# Fitting an antibody to a charged, partly hydrophobic surface

A surface that mixes charged and greasy side chains poses a double problem: a binder must cover the nonpolar groups while finding partners for the polar ones it takes out of water. The target here, a ubiquitin-like domain-containing protein from unclassified Candidatus Arthromitus, presented such a surface to an antibody Fv.

Target sequence: MVYIQVCIPEKNRIYDFKISTQLNIATLKSLILEAVYNVKYDNEFIRENYLFLSFNDNKKLEDDLTIDDYAIHNGEKFLLI

Starting Fv: VH: EVKLLESGPGLVQPSQTLSLTCTVSGFSLTDYGVSWVRQPPGKGLEWIAAITRSGRTFYNSALKSRLSINRDTSKSQVFLKMNSLQTEDTAIYFCTRIQGTSAFDYWGPGTMVTVSS VL: DIQMTQSPPSLSASLGDKVTITCQASQDIEGWVAWYQQKPGKAPRQLIRYSSFLSLGTPSRFSGSGSGRDFSFSISNVASEDIASYYCLQSYDGYTFGAGTKLEIK

The predicted pose of the binder on its target:
């Protein structure tokens, strides 16, 4: 498990999540969208409308890679835009 | 500055294929999707097709059999093709940028397409 | 497919009035509704996103509300520059516009 911060500018808020490091980025985006926007988990149409970026360098995280693939640390900050 | 600009043939004949191009600037097509929306004269807005930032495509179900949307990310262009044109396809065609909860946040000025024999 | 039933099809208002336009979705779409203004000969302009959030540059006299299936858009203190057609858009599954509402000032 790792905890992360996700900044969602559309909401003008930062959200804290505790997540499995085995999740891929697509699944992570779906979980965030469900928690924040109450979107059904399997709504791929909506998920396709969002980028998940590292906060520090704005580098895109690829949907098919995992938290472990990016070596994400506790407290790391991201953008969902 | 985000901009979208439509270009197309203006006048086409029934049964021909419409080819439209949306040229974008101020953003990358790998970061934002693009959609096509049309408006017949004096009528409302109708969504046609979208291509997402990952290249996945979605179509208005009533038109899907006649539509194809593609892109060239290196040229910042999105292409719409519509087969088997009829006079009912006469409309202004807009391209739009897709973003999260905003849906269509930026619009081009539109290009008029007239389908007439 | 998700249908959006927009009403009324037209409105006539006096300067300073409050007007309200509604859209009803054929299913629960949570809050995935945007509202657009279109003046004759122009591209639409987004005023409201995600049911109730003002888009950049939208005057505060515009407002949106609703969730689930029933959505409202209001203009308080109607001004002459508000003469336009207004459309709702759902973005929950595909994209569907409402039929539009034409606002005139009498």
């Amino acid at each position: 498990m790792v905890y992360i911060q996700v900044c969602i500018p559309e909401k003008n808020r930062i959200y804290d999540f505790k997540i499995s490091t085995q999740l891929n980025i697509a699944t992570l985006k779906s979980l965030i969208l469900e928690a924040v926007y109450n979107v059904k988990y399997d709504n791929e149409f909506i998920r396709e409308n969002y980028l998940f970026l590292s906060f520090n360098d704005n580098k895109k995280l690829e949907d098919d890679l995992t938290i472990d693939d990016y070596a994400i640390h506790n407290g790391e900050k991201f953008l969902l835009i | 500055e985000v901009k979208l600009l439509e270009s197309g043939p203006g006048l086409v004949q029934p049964s021909q294929t419409l080819s439209l191009t949306c040229t974008v600037s101020g953003f990358s097509l790998t970061d934002y999707g693009v959609s096509w929306v049309r408006q017949p004269p004096g009528k409302g807005l109708e969504w046609i097709a979208a291509i997402t930032r990952s290249g996945r495509t979605f179509y208005n179900s009533a038109l899907k059999s006649r539509l194809s949307i593609n892109r060239d990310t290196s040229k910042s262009q999105v292409f719409l093709k519509m087969n088997s044109l009829q006079t009912e396809d006469t409309a202004i065609y807009f391209c739009t940028r897709i973003q999260g909860t905003s849906a269509f946040d930026y619009w081009g000025p539109g290009t008029m397409v007239t389908v007439s024999s | 497919d998700i249908q959006m039933t927009q009403s009324p099809p037209s409105l006539s208002a006096s300067l300073g009035d409050k007007v309200t336009i509604t859209c009803q979705a054929s299913q629960d779409i949570e809050g995935w509704v945007a509202w657009y203004q279109q003046k004759p000969g122009k591209a639409p302009r987004q005023l409201i996103r995600y049911s109730s959030f003002l888009s950049l540059g939208t005057p505060s006299r515009f407002s949106g509300s609703g969730s689930g299936r029933d959505f409202s858009f209001s203009i308080s203190n109607v001004a002459s520059e508000d003469i336009a057609s207004y459309y709702c858009l759902q973005s929950y599954d595909g994209y569907t516009f409402g039929a539009g509402t034409k606002l005139e000032i009498k």

Binder residues are marked HC (heavy chain) or LC (light chain) and numbered sequentially along each chain, not by an antibody scheme. All structures and outcomes were computed, and none was checked by experiment. Each mutant was compared with the parent sequence, meaning the best design up to that point.

## HC I98L and HC G100H

In CDR-H3, HC I98 packed against target N49, and HC G100 formed a backbone-to-backbone hydrogen bond with the same residue. Substituting leucine and histidine was predicted to impair binding. No reliable pose emerged. A side chain at position 100 may have crowded the close backbone approach, although the leucine could also have contributed.

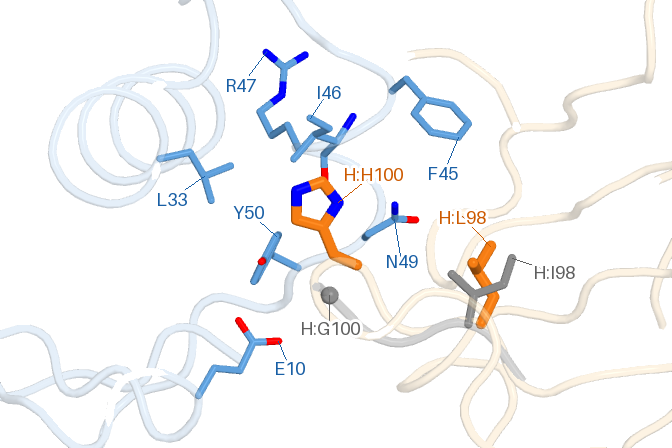
HC G100H and HC I98L overlaid on the parent pose near target N49 and Y50, with old side chains gray, new ones orange and target residues blue. In every panel, a dashed line is a polar contact in that particular model; the text goes by what most predictions agree on, which may be fewer bonds.

## HC S54D and LC Y50R

HC S54 in CDR-H2 hydrogen-bonded to target E48, while LC Y50 in CDR-L2 lay against target Y37 and bonded to its backbone. With aspartate and arginine in their places, the modelled interface deteriorated, and the mutant could not be placed with confidence. Aspartate would probably repel E48, and arginine would give up the aromatic packing.

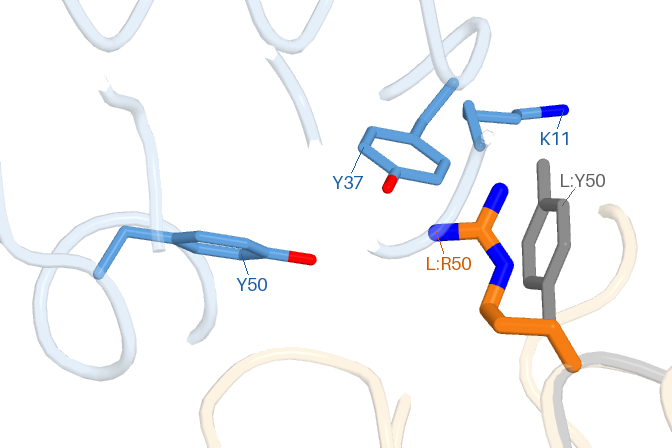
LC Y50R overlaid on the parent pose beside target K11, Y37 and Y50.

## HC R53E and LC R49H

HC R53 in CDR-H2 formed a salt bridge with target D63, packed on L51 and bonded to the target Y50 backbone, though it lay near the like charges of target K29 and K60. LC R49, a framework residue, packed on target E10 and bonded to its backbone. The double substitution was predicted to impair binding and left the pose uncertain. Any relief of repulsion from the lysines was apparently outweighed by the loss of one or both arginines.

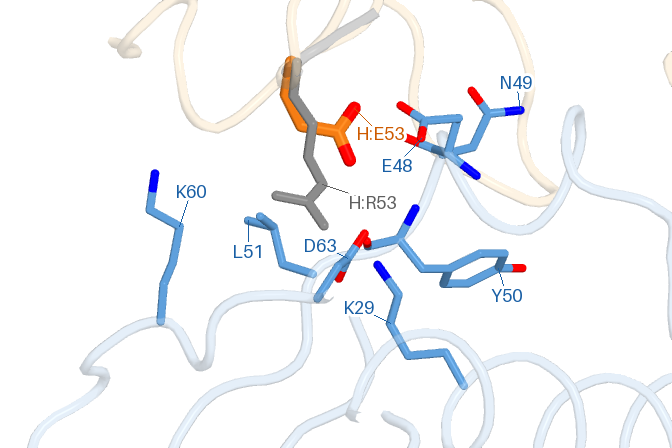
HC R53E overlaid on the parent pose among target K29, L51, K60 and D63.

## HC G100Y

This mutant changed only HC G100, the backbone partner of target N49, to tyrosine. The modelled interface deteriorated, with no dependable pose. Together with the earlier histidine, this suggested that the position had little room for a ring or needed glycine's backbone freedom.

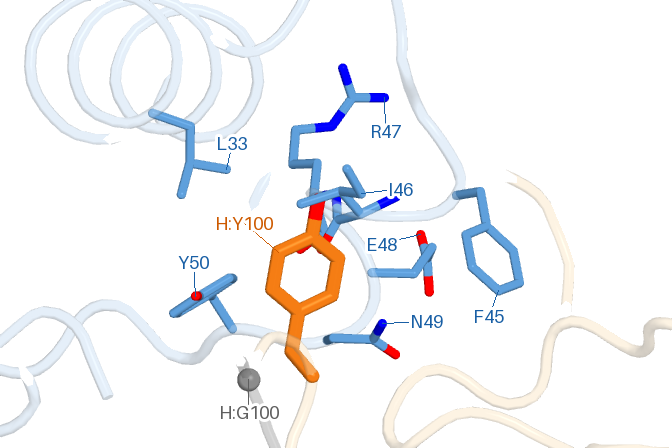
HC G100Y overlaid on the parent pose near target I46, N49 and Y50.

## HC R56F and LC Y50H

HC R56 in CDR-H2 formed a salt bridge with target E44 and rested on E48; LC Y50 lay against target Y37. Phenylalanine and histidine at these sites were predicted to impair binding. The geometry was unresolved, but phenylalanine could not pair with a glutamate, and histidine offered a smaller ring for packing. Either might have been responsible.

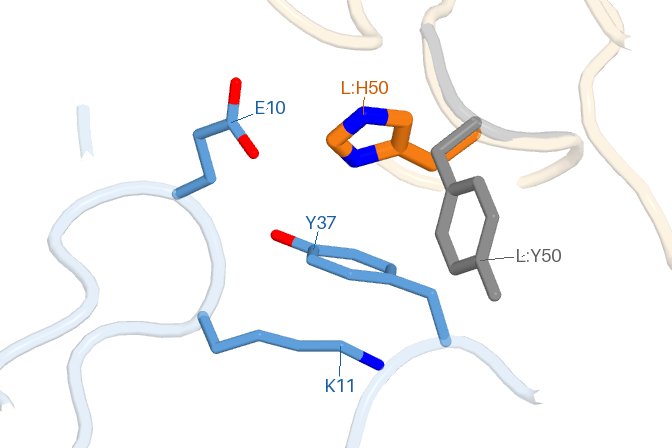
LC Y50H overlaid on the parent pose beside target E10, K11 and Y37.

## HC T101L and LC F53R

HC T101 in CDR-H3 packed on target E10 and Y37, hydrogen-bonding through its backbone to target E10 and Y50 and through its side chain to E10. LC F53 in CDR-L2 only grazed target E10 and K11. On substitution with leucine and arginine, the modelled interface deteriorated and no convincing pose remained. Loss of the threonine hydroxyl was a plausible cause, though it was not isolated.

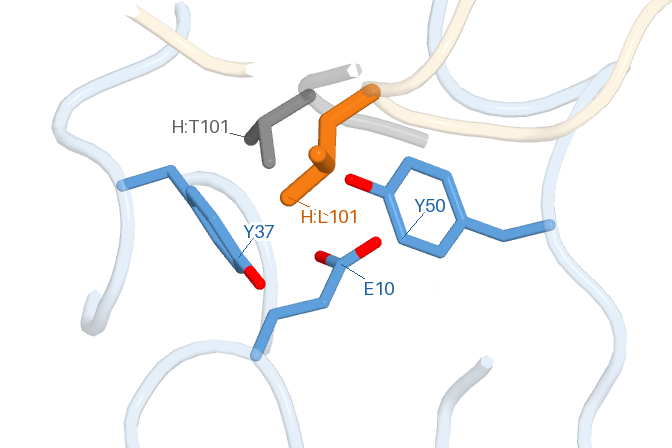
HC T101L with target E10, Y37 and Y50.

## HC R56L and LC E30Y

Here leucine replaced HC R56, the partner of target E44, and tyrosine replaced LC E30, which packed against target N38 from CDR-L1. The pair was predicted to impair binding. Without a trustworthy pose, the missing positive charge was one likely explanation and the bulk of tyrosine another.

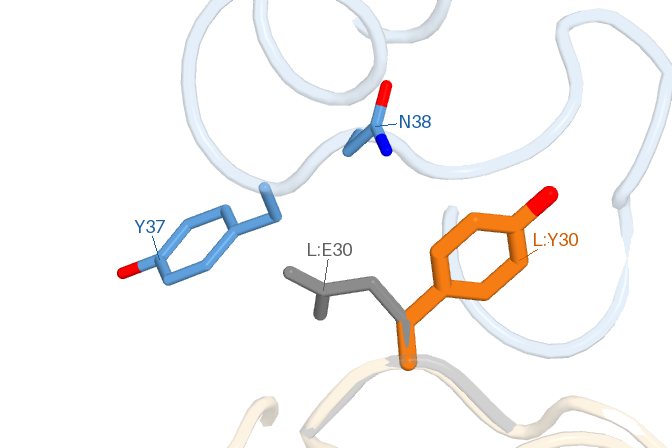
LC E30Y overlaid on the parent pose beside target Y37 and N38.

## HC F58E and HC T101S

HC F58 in CDR-H2 packed against target F45, and HC T101 nestled against target E10 and Y37. With glutamate and serine, the modelled interface deteriorated, and its arrangement became uncertain. Glutamate was probably a poor neighbour for a phenyl ring, while serine kept the hydroxyl but lacked threonine's methyl group for packing.

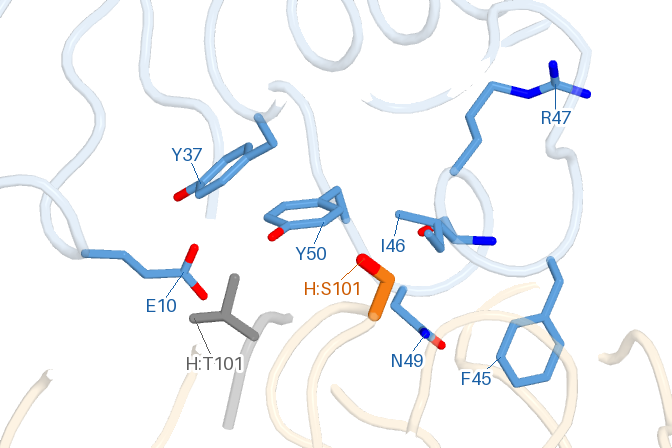
HC T101S overlaid on the parent pose near target E10, Y37 and Y50.

## HC T52I

HC T52 in CDR-H2 both packed on and hydrogen-bonded to target E48. Isoleucine alone at this position was predicted to impair binding, and no reliable pose was found. It preserved the branched shape but added bulk and removed the hydroxyl, probably leaving the carboxylate short of a partner.

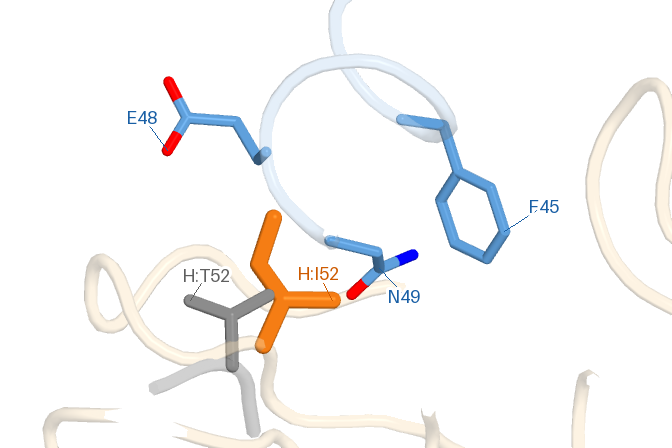
HC T52I with target F45, E48 and N49.

## LC E30V

LC E30, lying against target N38, was changed to valine. The modelled interface improved, and this mutant became the parent sequence.

Valine still packed on N38. Elsewhere, LC Y92 gained packing on target V39 and a hydrogen bond to the K40 backbone, and HC R56 added a salt bridge to target E48. HC T30 and HC D31 lost their hold on target K60, and the latter also left target L51. A compact, uncharged residue may have let the light chain settle more closely.

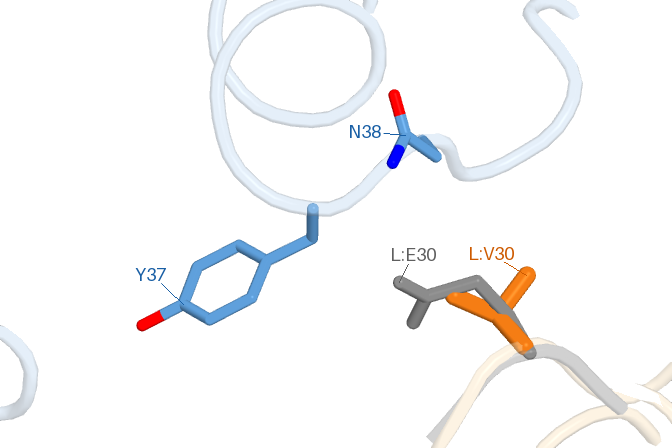
LC E30V with target Y37 and N38.

## HC R53D and HC F58V

In the new parent, HC R53 packed on target L51 and bonded to the backbones of target N49 and I81; HC F58 still covered target F45. Substituting aspartate and valine was predicted to impair binding severely. No credible pose emerged. Both replacements were shorter and probably could not reach the old partners, nor could aspartate donate arginine's hydrogen bonds.

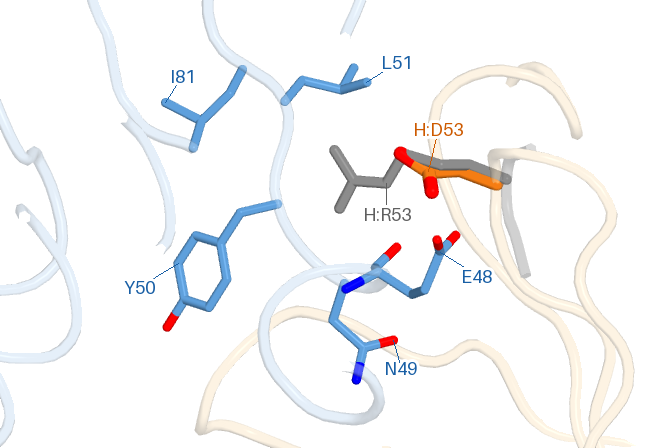
HC R53D overlaid on the parent pose near target N49, L51 and I81.

## HC R56N and HC I98H

HC R56 now bridged target E44 and E48, whereas HC I98 only brushed target N49. With asparagine and histidine, the modelled interface deteriorated sharply and the pose was undetermined. This was another neutral residue at position 56, which pointed to a need for charge, although each had come with a second substitution.

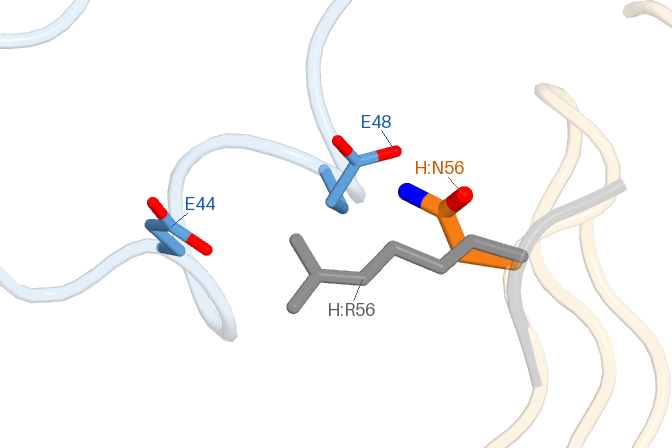
HC R56N overlaid on the parent pose beside target E44 and E48.

## HC R56K and LC Y95I

Lysine replaced HC R56 between target E44 and E48, and isoleucine replaced LC Y95, which packed on target F45 from CDR-L3. This mutant was predicted to improve binding and became the parent sequence.

Lysine kept the salt bridges and packed on both glutamates, despite the nearby positive charge of target R47. Isoleucine maintained contact with F45, and HC T30 and HC D31 recovered their lost contacts. Each substitution preserved what seemed the useful chemistry, but their separate contributions were unknown.

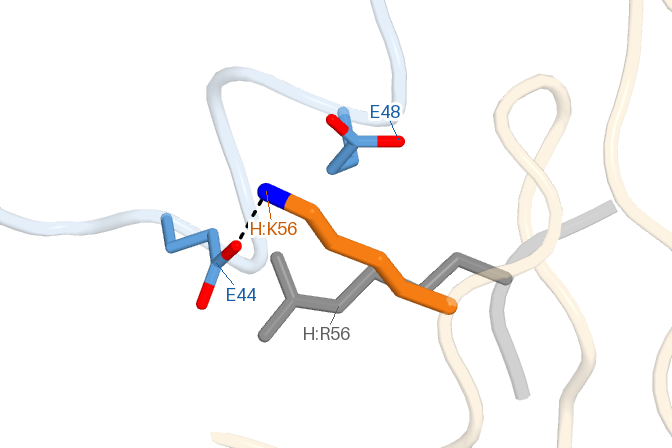
HC R56K with target E44 and E48.

## LC L54R and LC I95V

LC L54 in CDR-L2 had no persistent target contact, while LC I95 packed on target F45. Changing them to arginine and valine made the modelled interface deteriorate. Arginine found no steady partner, valine still touched F45, and HC T30 gained a hydrogen bond to target K60. These contacts did not explain the result, though valine may have filled the space less fully.

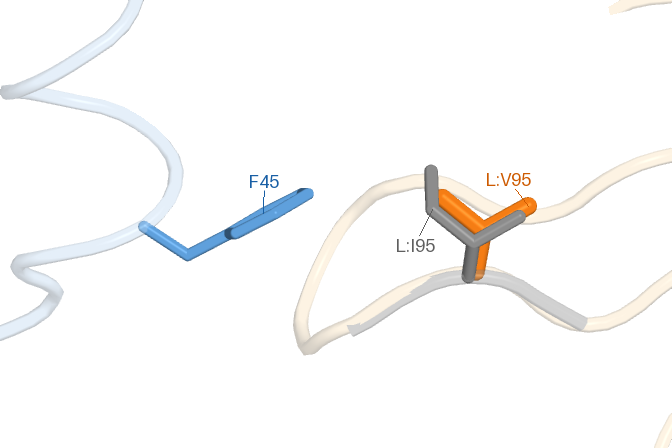
LC I95V with target F45.

## HC F58N and LC R49I

HC F58 lay against target F45, and LC R49 against target E10. Asparagine and isoleucine in these positions were predicted to impair binding greatly.

Both still touched their partners, and HC T52 and LC F53 gained packing. However, HC K56 lost its packing on target E48, LC W32 left target Y50, and LC Y92 lost its bond to target K40. Removing an aromatic ring beside F45, a positive charge beside E10, or both may have unsettled the wider interface.

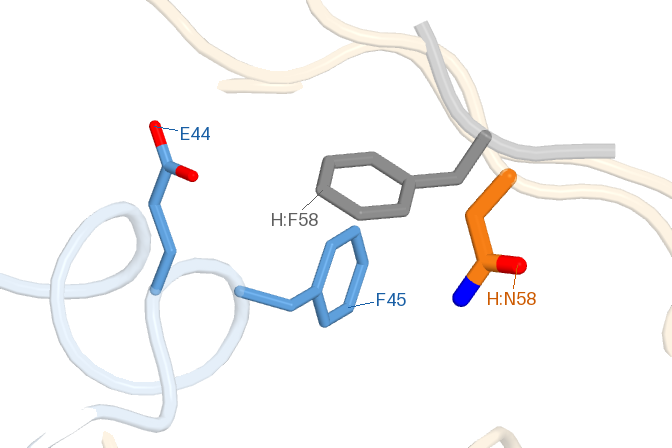
HC F58N with target E44 and F45.

## HC Y32I and HC D105E

HC Y32 in CDR-H1 packed on target L51, whereas HC D105 in CDR-H3 made no lasting target contact. With isoleucine and glutamate, the modelled interface improved, and both substitutions were kept.

Neither new residue touched the target steadily. HC T30 gained a hydrogen bond to target K60, but it had also done so in the LC L54R/I95V mutant, so the contacts left the improvement unexplained. An indirect effect on loop shape was possible.

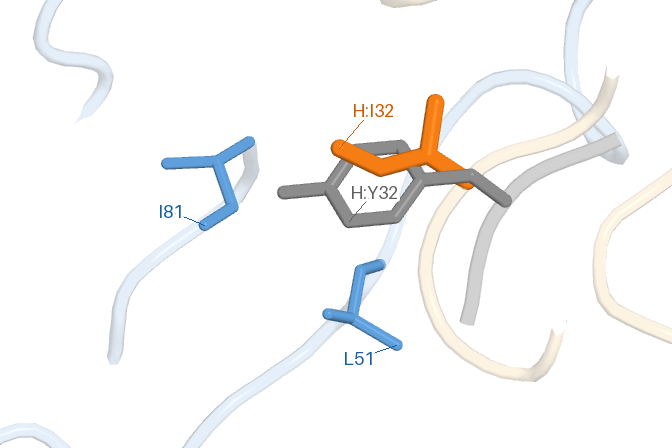
HC Y32I with target L51 and I81.

## What the predictions favored

The best design carried HC Y32I, R56K and D105E with LC E30V and Y95I. Its interface was modelled with confidence, and it was predicted to bind far better than the starting Fv.

Final Fv: VH: EVKLLESGPGLVQPSQTLSLTCTVSGFSLTDIGVSWVRQPPGKGLEWIAAITRSGKTFYNSALKSRLSINRDTSKSQVFLKMNSLQTEDTAIYFCTRIQGTSAFEYWGPGTMVTVSS VL: DIQMTQSPPSLSASLGDKVTITCQASQDIVGWVAWYQQKPGKAPRQLIRYSSFLSLGTPSRFSGSGSGRDFSFSISNVASEDIASYYCLQSYDGITFGAGTKLEIK

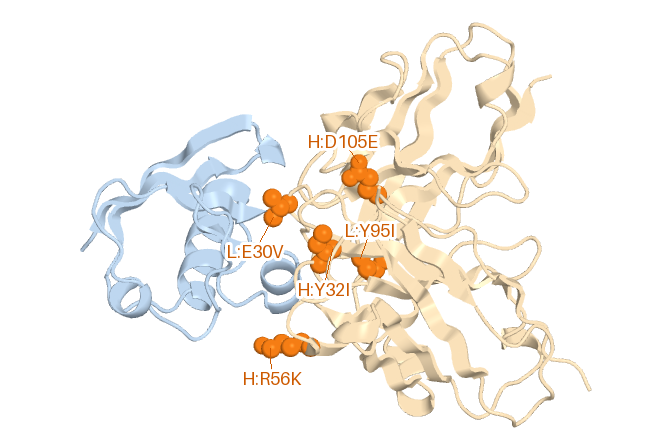
The final complex, with the target pale blue, the binder pale orange and the side chains that differ from the start as orange spheres.

At target E44 and E48, the predictions favored a long, positive side chain at HC 56 and small hydroxyl donors at HC 52 and 54. Target F45 suited an aromatic ring at HC 58 alongside isoleucine at LC 95. Glycine at HC 100 met the target N49 backbone, while HC T101 and LC R49 served target E10. HC R53 reached target L51 and D63, and HC T30 and HC D31 held target K60. Around target Y37, V39 and I46, the aromatic LC W32, Y50 and Y92 supplied the packing, with a compact, neutral residue favored at LC 30.

The clearest things to avoid, each tested singly, were a bulky ring at HC 100 and isoleucine in place of the hydroxyl-bearing HC T52. With less certainty, because the substitutions came in pairs, the predictions also argued against acids at HC 53 or 54, neutral residues at HC 56 and loss of the ring at HC 58.